Student: Which surface does this 70-residue minibinder cover on its target, the abasic site processing protein from Bacillales?

The target sequence is MCHSIAILADVHEVMKQFRVDRLLSYSSNRYEVRPTESVSAVMINRKGERILDEFRWGLMPFWAKEAVCGDRNSIFSNIVFDRIVKKQRCVIPCSGFYVGVTEGKETEWIRFKMRSGTFGIAGLYDIWKAPSGEEELRTCMMLMTESNSVVSPYHASMPAILDEEQMEKWLHPEQKDSRQLRSYLQPIDELRMVANVLSSPSEKLEMGADVSIFV

The starting binder is NKIIREIFRILYEFMRSLGELLEIIAEEMAANANDEEEEEEVDEEIDEMIERFKSPEFELYLAEERWESQ

Backbone model:
Amino acid sequence: MCHSIAILADVHEVMKQFRVDRLLSYSSNRYEVRPTESVSAVMINRKGERILDEFRWGLMPFWAKEAVCGDRNSIFSNIVFDRIVKKQRCVIPCSGFYVGVTEGKETEWIRFKMRSGTFGIAGLYDIWKAPSGEEELRTCMMLMTESNSVVSPYHASMPAILDEEQMEKWLHPEQKDSRQLRSYLQPIDELRMVANVLSSPSEKLEMGADVSIFV
Amino acid sequence: NKIIREIFRILYEFMRSLGELLEIIAEEMAANANDEEEEEEVDEEIDEMIERFKSPEFELYLAEERWESQ
Repeated sequence: MCHSIAILADVHEVMKQFRVDRLLSYSSNRYEVRPTESVSAVMINRKGERILDEFRWGLMPFWAKEAVCGDRNSIFSNIVFDRIVKKQRCVIPCSGFYVGVTEGKETEWIRFKMRSGTFGIAGLYDIWKAPSGEEELRTCMMLMTESNSVVSPYHASMPAILDEEQMEKWLHPEQKDSRQLRSYLQPIDELRMVANVLSSPSEKLEMGADVSIFV
Repeated sequence: NKIIREIFRILYEFMRSLGELLEIIAEEMAANANDEEEEEEVDEEIDEMIERFKSPEFELYLAEERWESQ
């Protein structure tokens, strides 16, 4: 399970890349976003509009297994998630994700990024509205798949990163076939990724320790 | 204290079990719908039931969050 993510793209870049129709909320310049904190997510409303909003990282209907990161195999084999998978899919815009590797007292942080820049992670969401209508709780989970050869030396699973075509299919409101939905959650091509070793997710970014190479 | 946290944990697990049962029942009801119009009507009824059930889950979450922040 990945430790944290980075959200560094400005709002206009995200709205363009993810073809967002309506912006409700977005926060940038966040080098280390952890579980229980807000992440950004793109979802489709009933009118077919792409909505960008903020969700607590950690899905929270009680009957769903509490999940910061849900593995593809476990999510698609559990009937409890069937309605959520069919109706409440999202894409989480991300600038990088982190894996910590602990050796004794020291933790090495590896940051993974796409060479192309900002990418989207497949997710599931849920929205509660209080009976009064005055309060709302928005939560989401990140979906995980098998690690590619860049990530596998450090962790057995990685975020299910979607390219533009897969994002269109993942978000399509009429897609309800679980086998097809599961099939979109593949490890992204490792040639599209870079990995950098950091002393902490935030400390070395500004010192040039994390150099992106775009293709 | 530990006793209060244990009570909240038990309540969450009980609500979780009920929610899992509700989702299983909801999937069975949707699977037994005879056509697309009936399926849509059943889905709307199920979604309404799920939303009403989630209100106690939300209140439990808020109660635990306030307790944890002490």

Tutor: It covers a largely hydrophobic patch around the target's Phe62, Trp63 and Trp128, along with a helix bearing the positively charged Arg83 and Lys87. Two binder helices face this surface, the second supplying most contacts. Every structure and effect on binding here is computed, not measured.

Student: Hypothetically, would Glu57→Ile make this binder worse at binding the target or better?

Tutor: Better, by prediction. On the second helix, glutamate lies against the target's Pro61, Phe62 and Trp128 and hydrogen-bonds to the Phe62 backbone. Isoleucine keeps only the aromatic packing, so removing a charge from beside those rings probably outweighs the lost bond. This design becomes the reference, the best so far, on which the next step builds.

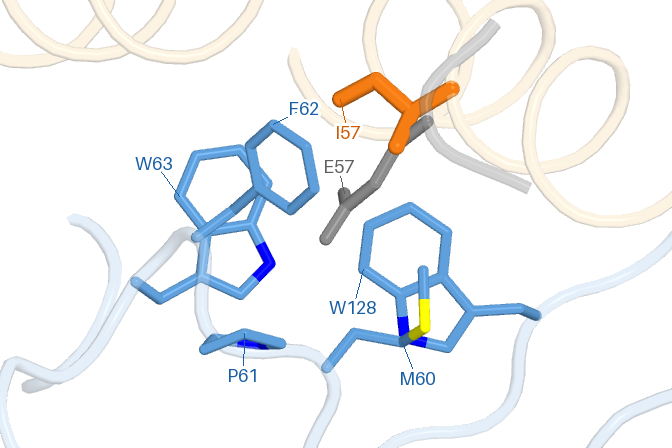
Glu57→Ile, with the old side chain gray, the new one orange, and target residues, including Phe62 and Trp128, blue. The close-ups each come from a single predicted structure, whose polar contacts are dashed; a bond that most other predictions lack is treated as absent in the text.

Student: Suppose Lys54→Val + Leu62→Asn were present. Would it become a poorer binder?

Tutor: Yes, a far poorer one, with no reliable bound arrangement predicted. In the reference, Lys54 forms a salt bridge with target Asp126, hydrogen-bonds to the Ile127 backbone and touches Trp63 and Trp128, while binder Leu62 meets target Glu135. Valine cannot make those polar links, though either substitution could be responsible.

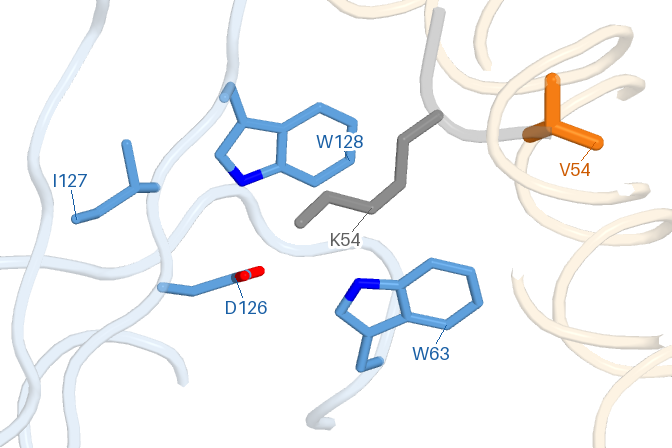
Lys54→Val, overlaid on the reference pose, near target Asp126, Ile127 and Trp128.

Student: If the reference acquires Ile57→Pro + Arg66→Gly, which direction would binding move?

Tutor: Sharply downward, most likely; the prediction gives no trustworthy placement. Ile57 packs against the target's aromatic patch, and binder Arg66 pairs with target Glu135. Proline and glycine both tend to destabilize helices, so the second helix itself may suffer.

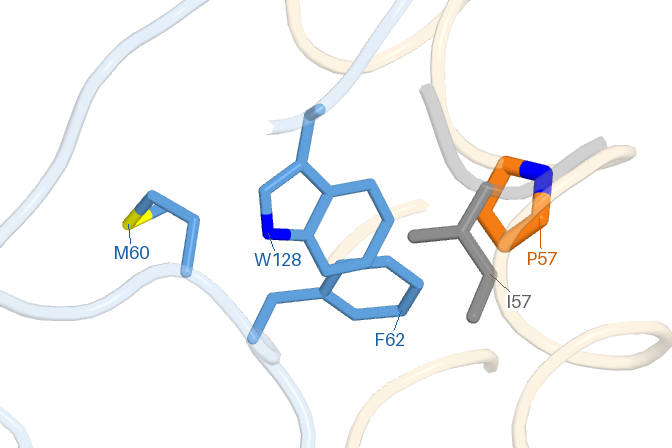
Ile57→Pro beside target Met60, Phe62 and Trp128.

Student: Would Tyr61→Leu make binding worse or better?

Tutor: Worse, as modelled. From the second helix, tyrosine spans the target's Met60 and Leu137, whereas leucine reaches only Met60. Binder Arg66 also loses its salt bridge. The ring's reach seems to matter here.

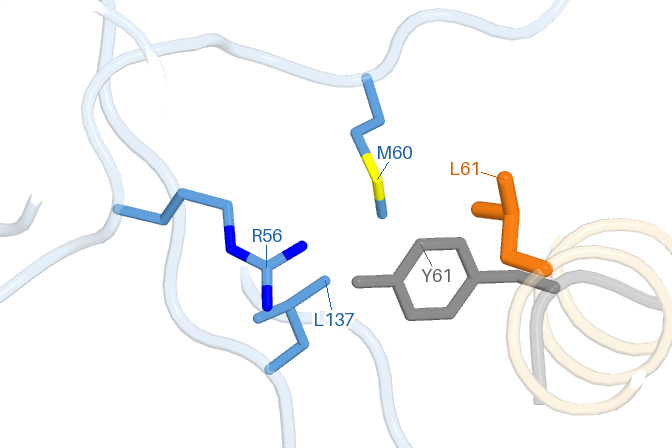
Tyr61→Leu with target Met60 and Leu137.

Student: Suppose Lys54→Trp + Phe58→Glu were present. Would binding suffer?

Tutor: Yes, severely in the prediction, which finds no convincing complex. Binder Phe58 normally nestles among target residues including Trp128, Ala130, Glu135, Glu136 and Leu137. Glutamate would bring negative charge to that greasy, acid-edged site, while tryptophan cannot replace the lysine's salt bridge. Both may contribute.

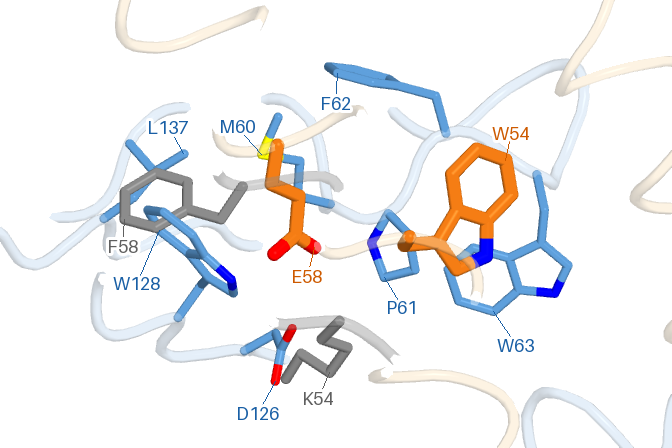
Lys54→Trp + Phe58→Glu near target Asp126, Trp128 and Leu137.

Student: With Lys54→Val + Phe58→Asn, which way would binding move?

Tutor: Downward is the expectation. Valine only grazes the target's Phe62 and Trp128, without lysine's polar bonds. Asparagine retains target Trp128 and Leu137 but gives up the rest of phenylalanine's contacts. Other binder residues settle against Trp128, apparently without compensating.

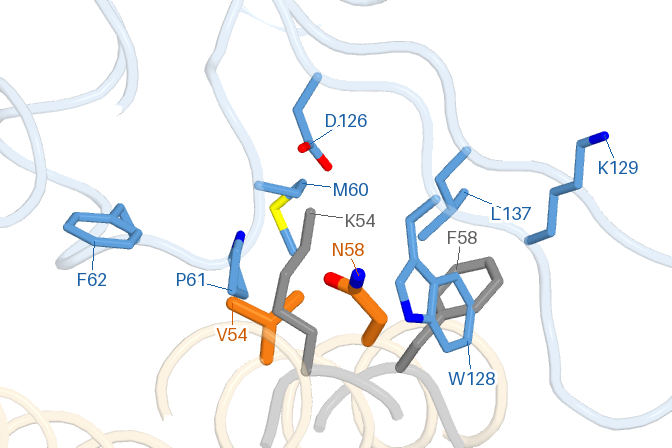
Lys54→Val + Phe58→Asn among target Phe62, Asp126, Trp128 and Leu137.

Student: Hypothetically, would Ala30→Glu weaken binding or strengthen it?

Tutor: Weaken it, the prediction says. This first-helix alanine just brushes target Ile79, and glutamate packs against it. The added contact doesn't explain the decline, though placing a charge beside a hydrocarbon side chain may be costly.

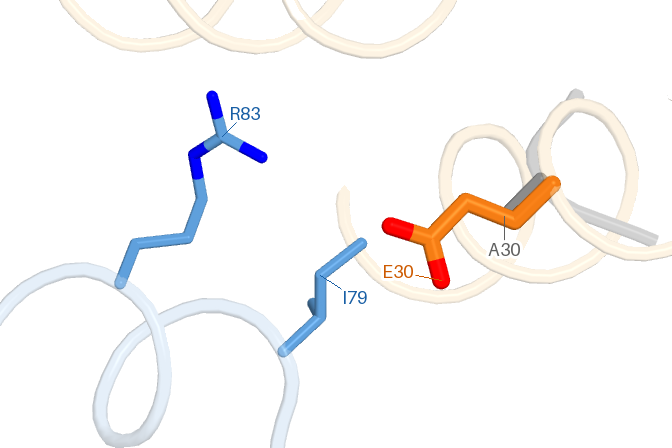
Ala30→Glu near target Ile79 and Arg83, with the earlier binder overlaid on the new pose.

Student: Suppose Glu20→Arg + Glu23→Ile were present. Would this be a poorer binder?

Tutor: No, a better one, as computed. On the first helix, Glu20 has no consistent partner and Glu23 touches target Asn78. Arginine now rests on target Trp63 and hydrogen-bonds to its backbone, while isoleucine covers Trp63, Asn78 and Val80. Both plausibly suit this mostly nonpolar surface better than acids do, but their shares cannot be separated. The pair joins the reference.

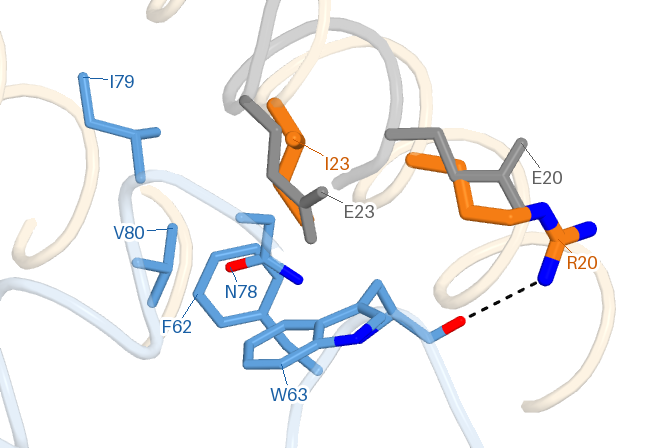
Glu20→Arg + Glu23→Ile with target Trp63, Asn78 and Val80.

Student: If that reference acquires Ile50→Gly + Arg66→Met, where would binding go?

Tutor: Far downward, most likely, with no dependable docking predicted. Ile50 sits against the target's Phe62 and Val80, whereas binder Arg66 now scarcely reaches target Glu135. Glycine would remove packing and could loosen the second helix, although its effect isn't isolated.

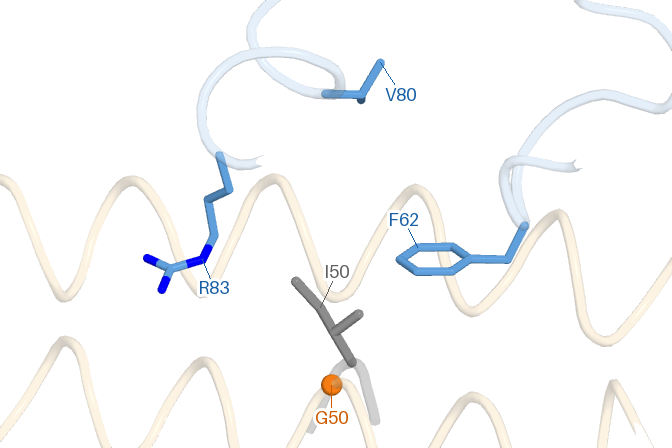
Ile50→Gly beside target Phe62, Val80 and Arg83.

Student: Would Glu27→Asp + Lys54→Met make the binder worse or better?

Tutor: Much worse, by prediction. Glu27, on the first helix, hydrogen-bonds to the backbone of target Ile79. The shorter aspartate still touches Ile79 but loses that bond and sits near the target's like-charged Asp82. Methionine packs against target Phe62 and Trp128 but forfeits lysine's links to Asp126 and Ile127. Packing apparently cannot make up for these combined polar losses.

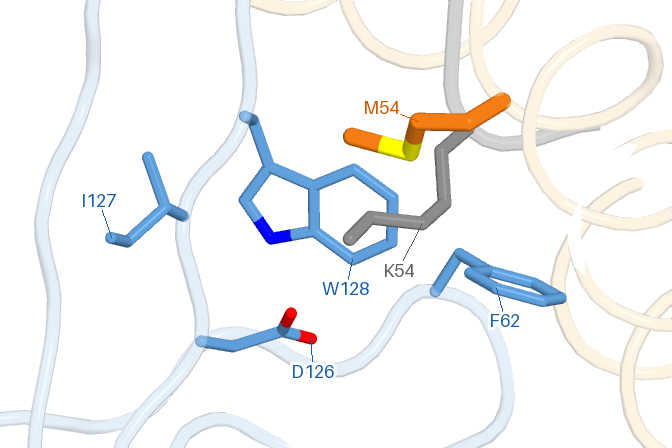
Lys54→Met with target Phe62, Asp126, Ile127 and Trp128.

Student: Suppose Asp43→Gly were present. Would binding be poorer?

Tutor: No, it is predicted to be about as good as before. This second-helix position trades a salt bridge with target Arg83 for a backbone hydrogen bond to it, and binder Asp47 gains packing on that arginine, which may offset the loss. The reference keeps Asp43.

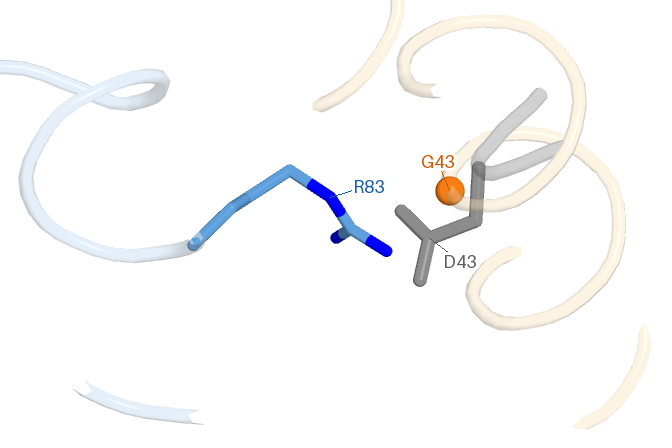
Asp43→Gly beside target Arg83.

Student: If the reference acquires Gly19→Leu, which direction would binding move?

Tutor: Downward, according to the model. This first-helix glycine lightly touches the target's Phe62 and Trp63, yet leucine finds no lasting contact. The binder's nearby Arg16, Leu22 and Ile23 all lose some packing, suggesting that the added bulk shifts how the helix sits.

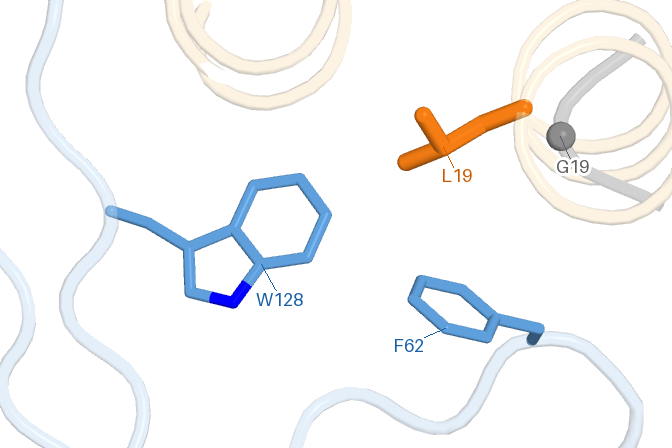
Gly19→Leu near target Phe62 and Trp128, with the earlier binder overlaid on the new pose.

Student: Hypothetically, would Arg9→Glu + Ile57→Met make binding worse or better?

Tutor: Neither, as predicted. Binder position 9, on the first helix, has no stable target contact with either charge. Methionine covers target Phe62 and Trp128 as isoleucine does, so either hydrophobic side chain seems acceptable. The reference is unchanged.

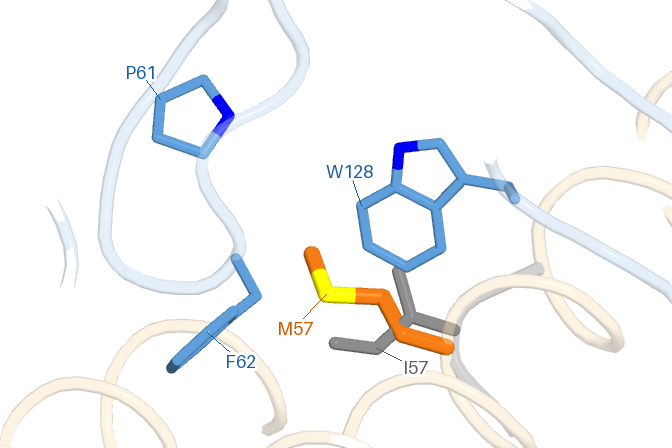
Ile57→Met with target Pro61, Phe62 and Trp128.

Student: Suppose Ser55→Ile + Ile57→Met were present. Would it become a poorer binder?

Tutor: No, a better one is predicted. On the second helix, serine hardly reaches target Pro131, while isoleucine packs against its nonpolar ring. Methionine keeps the aromatic contacts, and binder Arg66 regains its salt bridge with target Glu135. The previous step hints that Ile55 matters more, but neither substitution appears alone. Both enter the reference.

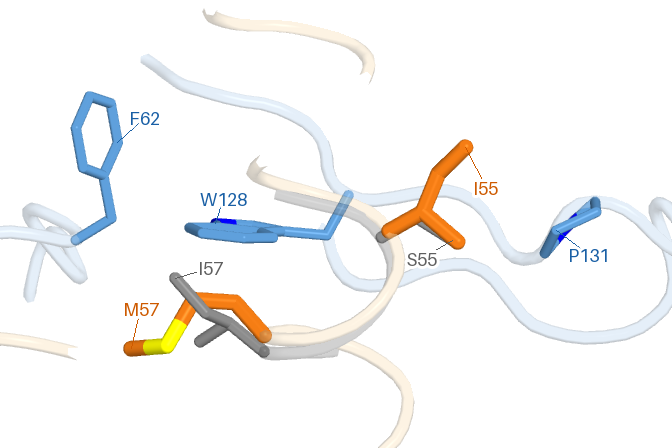
Ser55→Ile + Ile57→Met beside target Phe62, Trp128 and Pro131.

Student: With Met57→Glu + Glu59→Phe added, which way would binding move?

Tutor: Steeply downward, in the prediction. Glutamate touches target Phe62 and bonds to its backbone but loses Trp128, and binder Lys54 loses its bond to target Ile127. Phenylalanine turns a faint contact with target Pro131 into packing. Returning charge to the aromatic patch is a plausible cause, consistent with the first step, though phenylalanine may share the blame. Neither is kept.

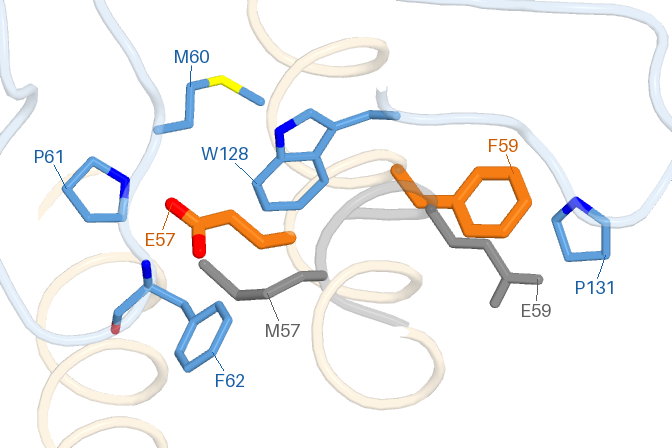
Met57→Glu + Glu59→Phe near target Phe62, Trp128 and Pro131.

Student: Which design comes out best overall?

Tutor: The one carrying Glu20→Arg + Glu23→Ile + Ser55→Ile + Glu57→Met. It is predicted to bind far better than the start, with a confidently modelled interface.

Its sequence is NKIIREIFRILYEFMRSLGRLLIIIAEEMAANANDEEEEEEVDEEIDEMIERFKIPMFELYLAEERWESQ

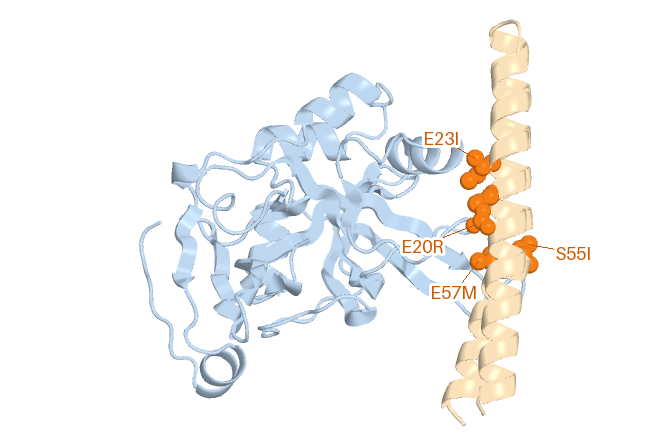
The final complex, with the target pale blue, the binder pale orange, and side chains differing from the start as orange spheres.

Student: So what does this target want from a binder?

Tutor: The predictions favor hydrophobic coverage of the target's Phe62, Trp63 and Trp128 and their surroundings. On the binder's second helix, that means isoleucine or methionine at 57, isoleucines at 50 and 55, and aromatic rings at 53, 58 and 61. On the first, Arg20 and Ile23 together cover target Trp63.

They also favor keeping the polar anchors: binder Lys54 for target Asp126 and Ile127, binder Glu27 for the target's Ile79 backbone, and binder Asp47 for target Arg83 and Lys87. Several of these preferences rest on paired substitutions, and those at 47 and 53 on contacts alone. On the binder, the predictions argue against acids at 30 or 57, bulk at 19 and leucine at 61, and more tentatively against polar residues at 58 or helix breakers at 50 and 57.